# Substitutions in a nanobody against ribosomal protein uL14c

The starting design is a nanobody modelled against the strands and nearby loops of large ribosomal subunit protein uL14c from Gnetum parvifolium. All structures and binding changes here are computed predictions, not measurements.

Target: MIQSQTFLNIADNSGARKIMCIRVVGTTYQKYAYIGDIIIAIIKEVVPNTKMEKSEIVRAVVIRTSKEFQRDDGMRIRSDDNAAIIIDQKGNPKGTRVFGPVLQELRQWNFTKIISLAPEVL

Starting design: QLQLVESGGGLVQPGGSLRLSCEASGFTSGIDLMGWYRQAPGKQRELVAFIFSDDEPGYADSVKGRFTISRDNAKNTVYLQMNSLRPEDTAIYYCAAYYISITSLDSYWGKGTPVTVSS

Structure prediction before any mutation:
Amino acid sequence: MIQSQTFLNIADNSGARKIMCIRVVGTTYQKYAYIGDIIIAIIKEVVPNTKMEKSEIVRAVVIRTSKEFQRDDGMRIRSDDNAAIIIDQKGNPKGTRVFGPVLQELRQWNFTKIISLAPEVL
Amino acid sequence: QLQLVESGGGLVQPGGSLRLSCEASGFTSGIDLMGWYRQAPGKQRELVAFIFSDDEPGYADSVKGRFTISRDNAKNTVYLQMNSLRPEDTAIYYCAAYYISITSLDSYWGKGTPVTVSS
Repeated sequence: MIQSQTFLNIADNSGARKIMCIRVVGTTYQKYAYIGDIIIAIIKEVVPNTKMEKSEIVRAVVIRTSKEFQRDDGMRIRSDDNAAIIIDQKGNPKGTRVFGPVLQELRQWNFTKIISLAPEVL
Repeated sequence: QLQLVESGGGLVQPGGSLRLSCEASGFTSGIDLMGWYRQAPGKQRELVAFIFSDDEPGYADSVKGRFTISRDNAKNTVYLQMNSLRPEDTAIYYCAAYYISITSLDSYWGKGTPVTVSS
């Protein structure tokens, strides 16, 4: 379950490596973030020589979770990690590549740019 | 003209206390998140504490138990009570304010207030 104080890996080439969730952006009283949710997070680790800074507050989209997700056809999907990508002030991916697979459901949630940057859509 | 004005900095002996204030003006809607950063010479700026409009706070590990953040939403003011101060707390302390939405994250910064902890 992704909530406040949950650490997530960054699965893009934005310059951040790890973030910690501090709030889920969404409908009222939402405590947990699921795939496709936007979170507010603090950058905990960065790649050397990047414009990203530790302690910077960012928005990120959750793209993988270790909690099982069930599709309409009954297929169950989960990941070995919790992963997110960083989005900029305008809601676009900050990086130019996404690492690892993403779910096709992101398209229906208006994250088609994320899908276009991923190597594999499940 | 959105403005954040910090106050309450100064010189204090180790083990002493200071209370920082940051007043936000010109903001037309409620501020979602306010916080304090600090930056010592030659070091990266670091987040010290933050607090959401529902008064949920968060702290850096280095200040937990010594610093307390609070806010007064009616005055658009955030406070940082700093106790048991150490020389390593010496820095310029900056106030930050954030508007958070599904479509954006907008940040605003004060000019900073210096804090010096030395004998």

Numbering runs sequentially along each chain, not by an antibody scheme, and residues belong to the binder unless marked as the target's.

L47, F50, F52, Y98 and I100 cover a hydrophobic patch formed by target I22, I40, I42 and I57, while L105 lies along target I57, V58 and R59. D54 and E56 form salt bridges with target R23. Backbone hydrogen bonds link Y37 and L47 to target S55, and I102 and T103 to target R59. This design is the reference until a mutant improves on it.

## I100L, L105E and D106Y

The predicted binding call is greatly weakened relative to the reference. Originally I100 meets target I40, L105 covers target I57 to R59, and D106 grazes target Q89. The mutant cannot be placed reliably. A charge at hydrophobic position 105 is a plausible cause, though not an isolated one.

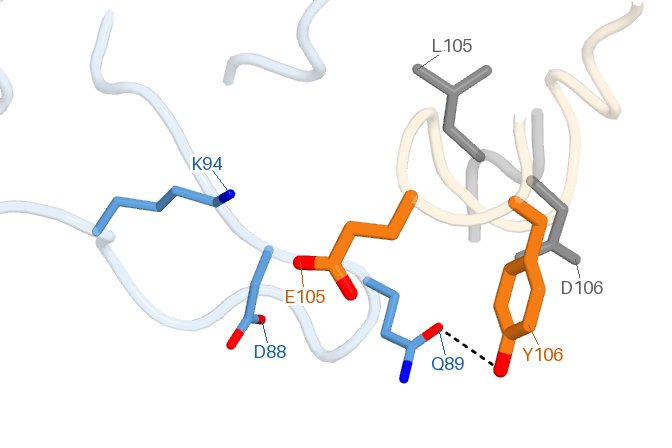
L105E and D106Y near target D88, Q89 and K94, with the old binder overlaid on the new pose (old side chains gray, new orange, target blue). Only one of the repeated predictions is pictured each time, with dashes for its possible hydrogen bonds; some don't hold up in repeat predictions, and the text doesn't count them.

## E56D, S101W and T103N

What this mutant is expected to do to binding is reduce it. D56 keeps the salt bridge to target R23, N103 keeps the backbone bond to target R59, and W101, like the serine, only brushes target V25. These similar contacts leave the loss unexplained.

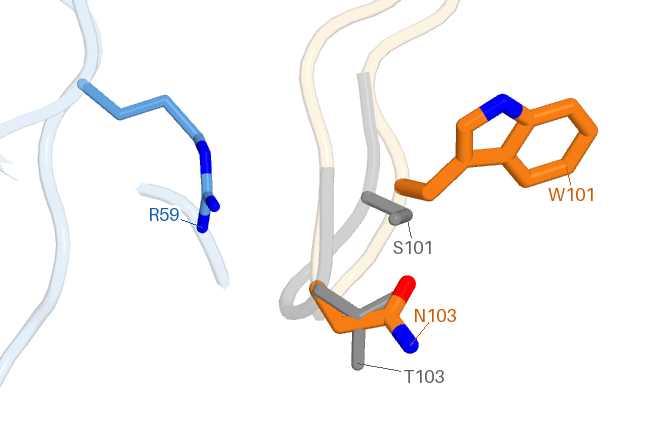
T103N and S101W beside target R59.

## L33Y, Y98L and S101I

In silico, affinity declines steeply. In the reference, Y98 rests on target I57, while L33 and S101 make only glancing contact. The mutant has no dependable pose, so crowding at 33 and the lost ring at 98 remain guesses.

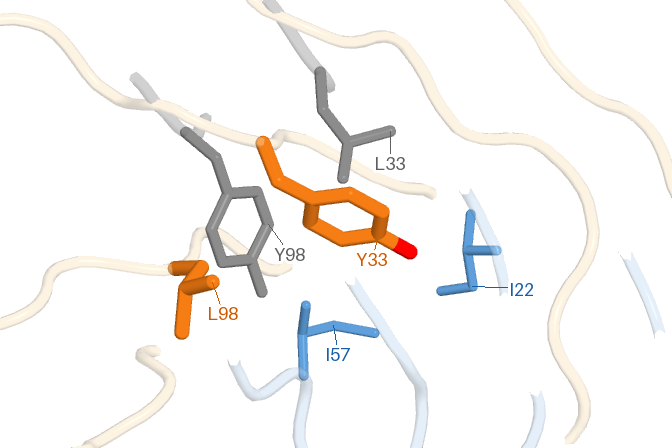
L33Y and Y98L with target I22 and I57.

## I102L

The modelled consequence for complex formation is no appreciable difference. Leucine keeps the backbone bond to target R59 and reaches target V25, while Y37 and L47 lose some contact with target S55. The effects may cancel, and I102 stays.

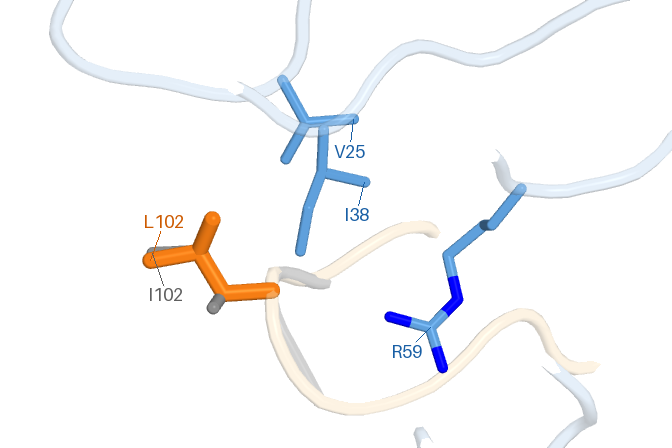
I102L among target V25, I38 and R59.

## L105N

This mutant is predicted to bind far more loosely than the reference. Leucine lies along target I57, V58 and R59, whereas asparagine merely grazes target K51 in a shifted pose. F50 also leaves target I42, and I100 leaves target I40. A nonpolar side chain at 105 appears to anchor CDR3.

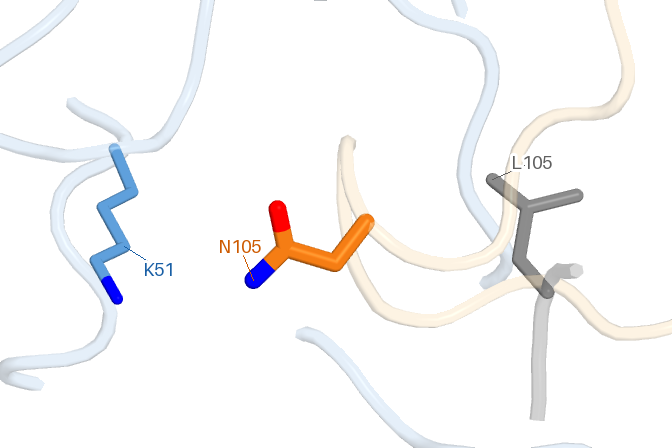
L105N near target K51, with the old binder overlaid on the new pose.

## Y98W

The computed binding call is improved relative to the reference. Both rings sit on target I57, and L47 gains contact with target S55. The broader indole probably covers the isoleucine more fully. Y98W is carried forward.

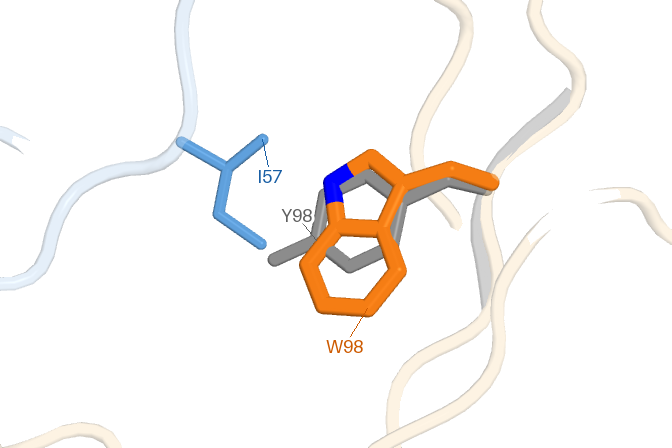
Y98W against target I57.

## I102L with W98 in place

What this substitution does to predicted binding is essentially nothing. Leucine again reaches target V25 and keeps the bond to target R59, as suits a backbone interaction, while L47 loses its packing against target S55. I102 is retained.

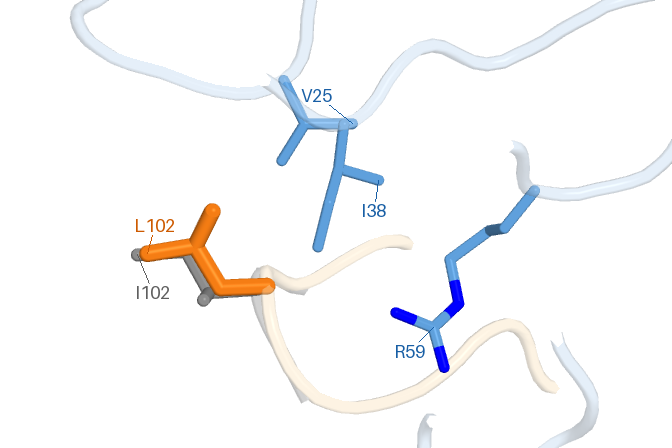
I102L with target V25, I38 and R59.

## L33I

Modelled affinity falls far below that of the reference. Leucine skims target I22 and I57, while isoleucine skims target I40, and L47 loses its hydrogen bond and packing with target S55. Branching nearer the backbone may disturb how the binder seats, although such light contacts hardly explain so large a loss.

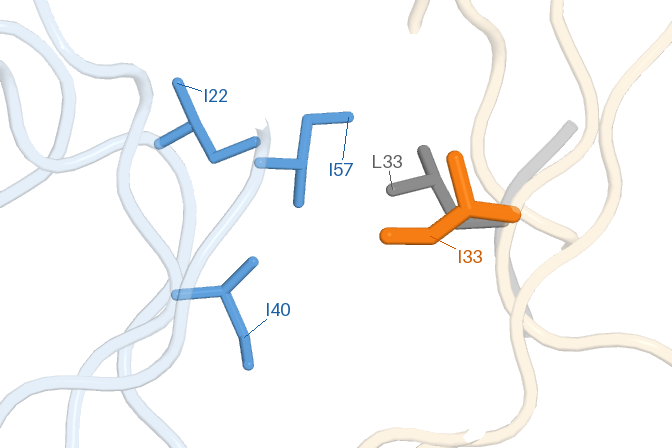
L33I near target I22, I40 and I57.

## I100M, I102V and S104W

The predicted consequence is a large loss of binding. M100 still meets target I40, but the pose shifts. W104, replacing a peripheral serine, spreads over target I57 to R59, and L105 loses target I57. The backbone bonds at 102 and 103 move from target R59 to target Q89. Tryptophan may be competing with L105 for its site.

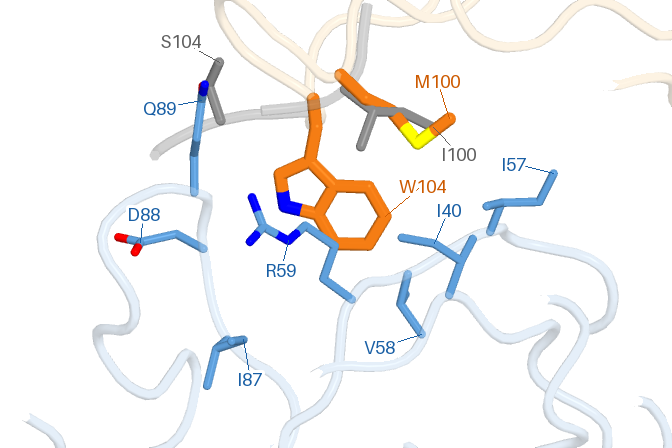
S104W and I100M with target I40, I57, R59 and Q89, the old binder overlaid on the new pose.

## F50Y

This mutant is expected to bind slightly more tightly. The ring stays on target I22 and I42, and the new hydroxyl hydrogen-bonds to target Q5, which plausibly supplies the small gain. The reference now carries Y50 and W98.

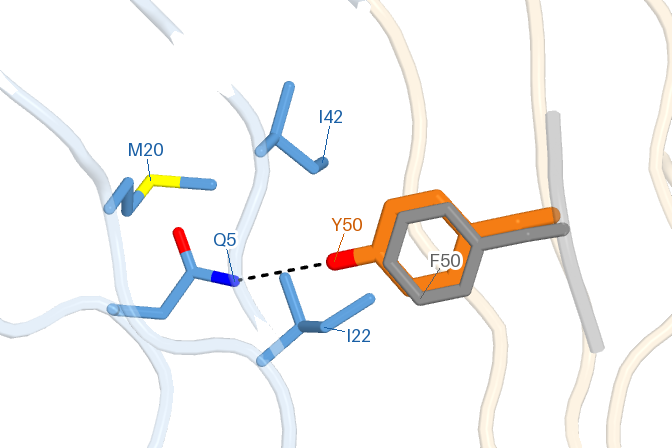
F50Y among target Q5, M20, I22 and I42.

## Y50I, F52E and L105M

The modelled binding call is greatly weakened. Position 50 trades target Q5, I22 and I42 for target I57, while M105 keeps leucine's partners and adds target I40. E52 loses phenylalanine's contact with target R23, whose salt bridging passes from D54 and E56 to D32. Removing the CDR2 rings is the likely, but unproven, cost.

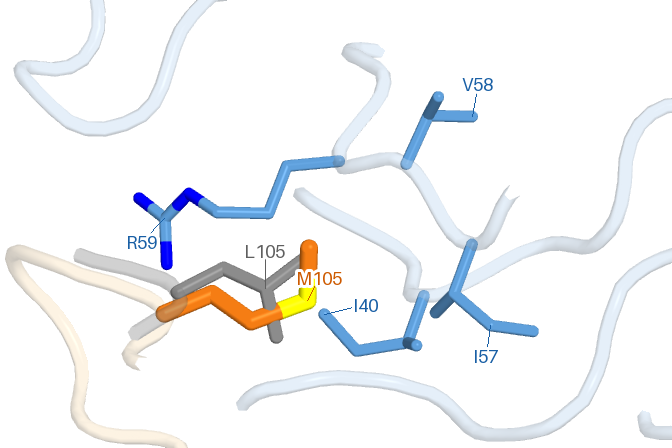
L105M with target I40, I57, V58 and R59.

## Y50F, T103K and L105M

What this mutant does to computed binding is improve it slightly. F50 gives up the bond to target Q5. K103 loses the backbone bond to target R59, but S101 gains one. M105 covers target I57 to R59 and adds a main-chain hydrogen bond with target Q89, while L33 settles on target I57 and F52 on target I40. The gains seem to outweigh the losses, with no single substitution to credit. All three enter the reference.

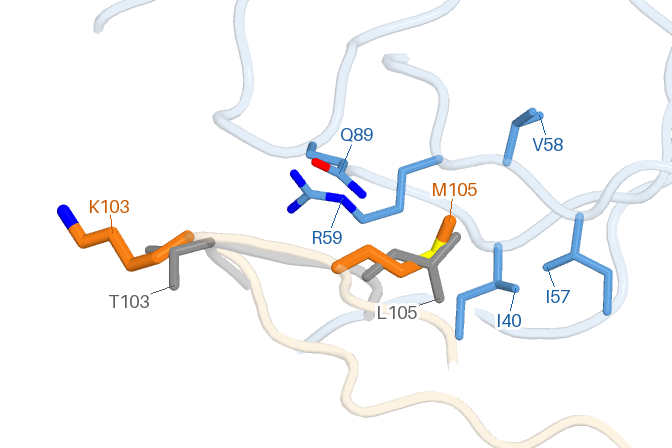
L105M and T103K with target I40, I57, V58, R59 and Q89.

## L33M, F52D and D54Y

In silico, affinity declines. M33 adds contact with target I22. D52 takes over the salt bridge to target R23 as Y54 turns to target Y29, but the ring covering target I22 and I40 is gone, as is the M105 bond to target Q89. The new contacts apparently do not compensate.

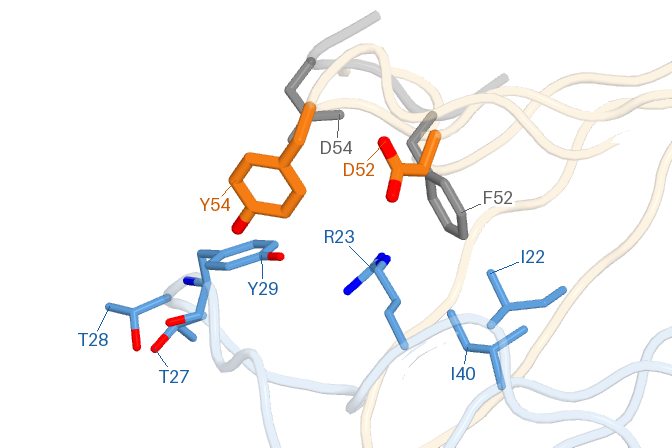
F52D and D54Y near target I22, R23, Y29 and I40.

## F50A, F52Y and M105N

The computed consequence for complex formation is a large loss. The substitutions remove the ring on target I22 and I42, add a hydroxyl to the ring beside target R23, and make position 105 polar. No reliable pose emerges, but the outcome echoes L105N.

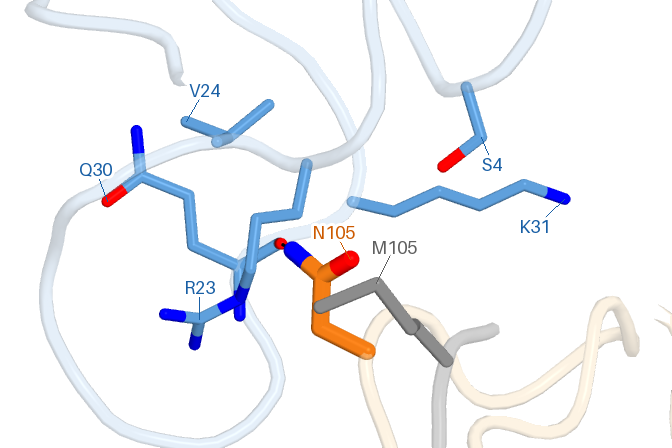
M105N with target S4, R23, V24, Q30 and K31, the old binder overlaid on the new pose.

## S104N

Predicted binding is probably indistinguishable from the reference. Both side chains only brush target R59 and Q89, with asparagine also nearing target K90. I100 gains contact with target R59 as I102 loses target V25, perhaps an even trade. S104 stays.

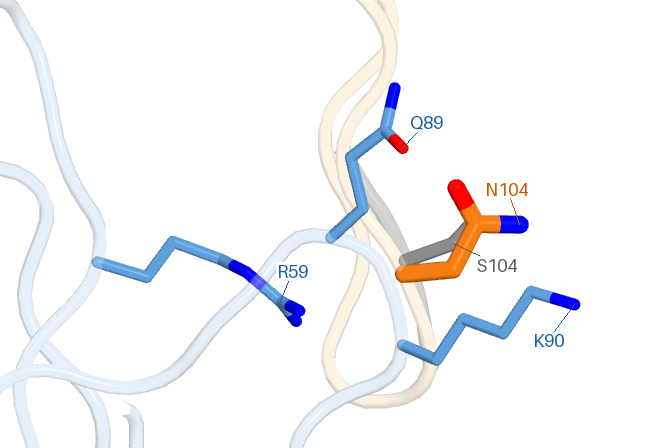
S104N beside target R59, Q89 and K90.

## F52Y, K103Q and S104E

The predicted binding call is weakened. E104 gains a salt bridge to target K90, and Q103 remains as peripheral as the lysine. Y52 loses target I22, and D55 replaces D54 in pairing with target R23. L47 also leaves target I57, and I102 leaves target V25. A salt bridge at the rim may not repay that lost hydrophobic contact.

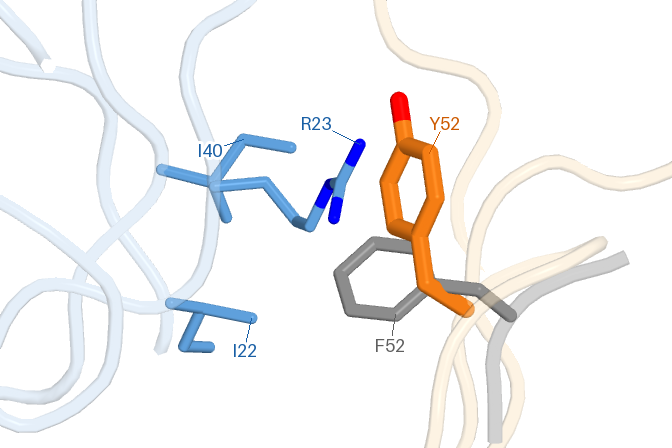
F52Y with target I22, R23 and I40.

## The final design: Y98W, T103K and L105M

The best design carries these three substitutions. Its interface is modelled with confidence, and it is predicted to bind far better than the start.

Final design: QLQLVESGGGLVQPGGSLRLSCEASGFTSGIDLMGWYRQAPGKQRELVAFIFSDDEPGYADSVKGRFTISRDNAKNTVYLQMNSLRPEDTAIYYCAAWYISIKSMDSYWGKGTPVTVSS

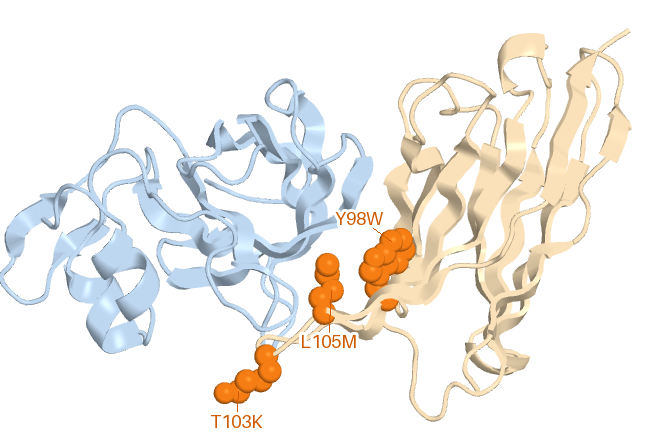
The final complex, with the target pale blue, the binder pale orange, and Y98W, T103K and L105M as orange spheres.

## What this target wants

The predictions favor hydrophobic cover over target I22, I40, I42 and I57. That means tryptophan at 98, phenylalanine at 52, leucine at 33, and phenylalanine or tyrosine at 50, with tyrosine slightly ahead when compared alone. Position 105 favors leucine or methionine along target I57 to R59.

Around this core, the favored designs keep Y37 and L47 at target S55, acidic residues at 54 and 56 beside target R23, and CDR3 backbone bonds to target R59. Leucine at 102 and asparagine at 104 are tolerated.

The clearest things to avoid are asparagine at 105 and isoleucine at 33. Charge at 105, bulk at 104 and loss of the rings at 50, 52 or 98 also look unfavorable, although that evidence comes only from combined substitutions.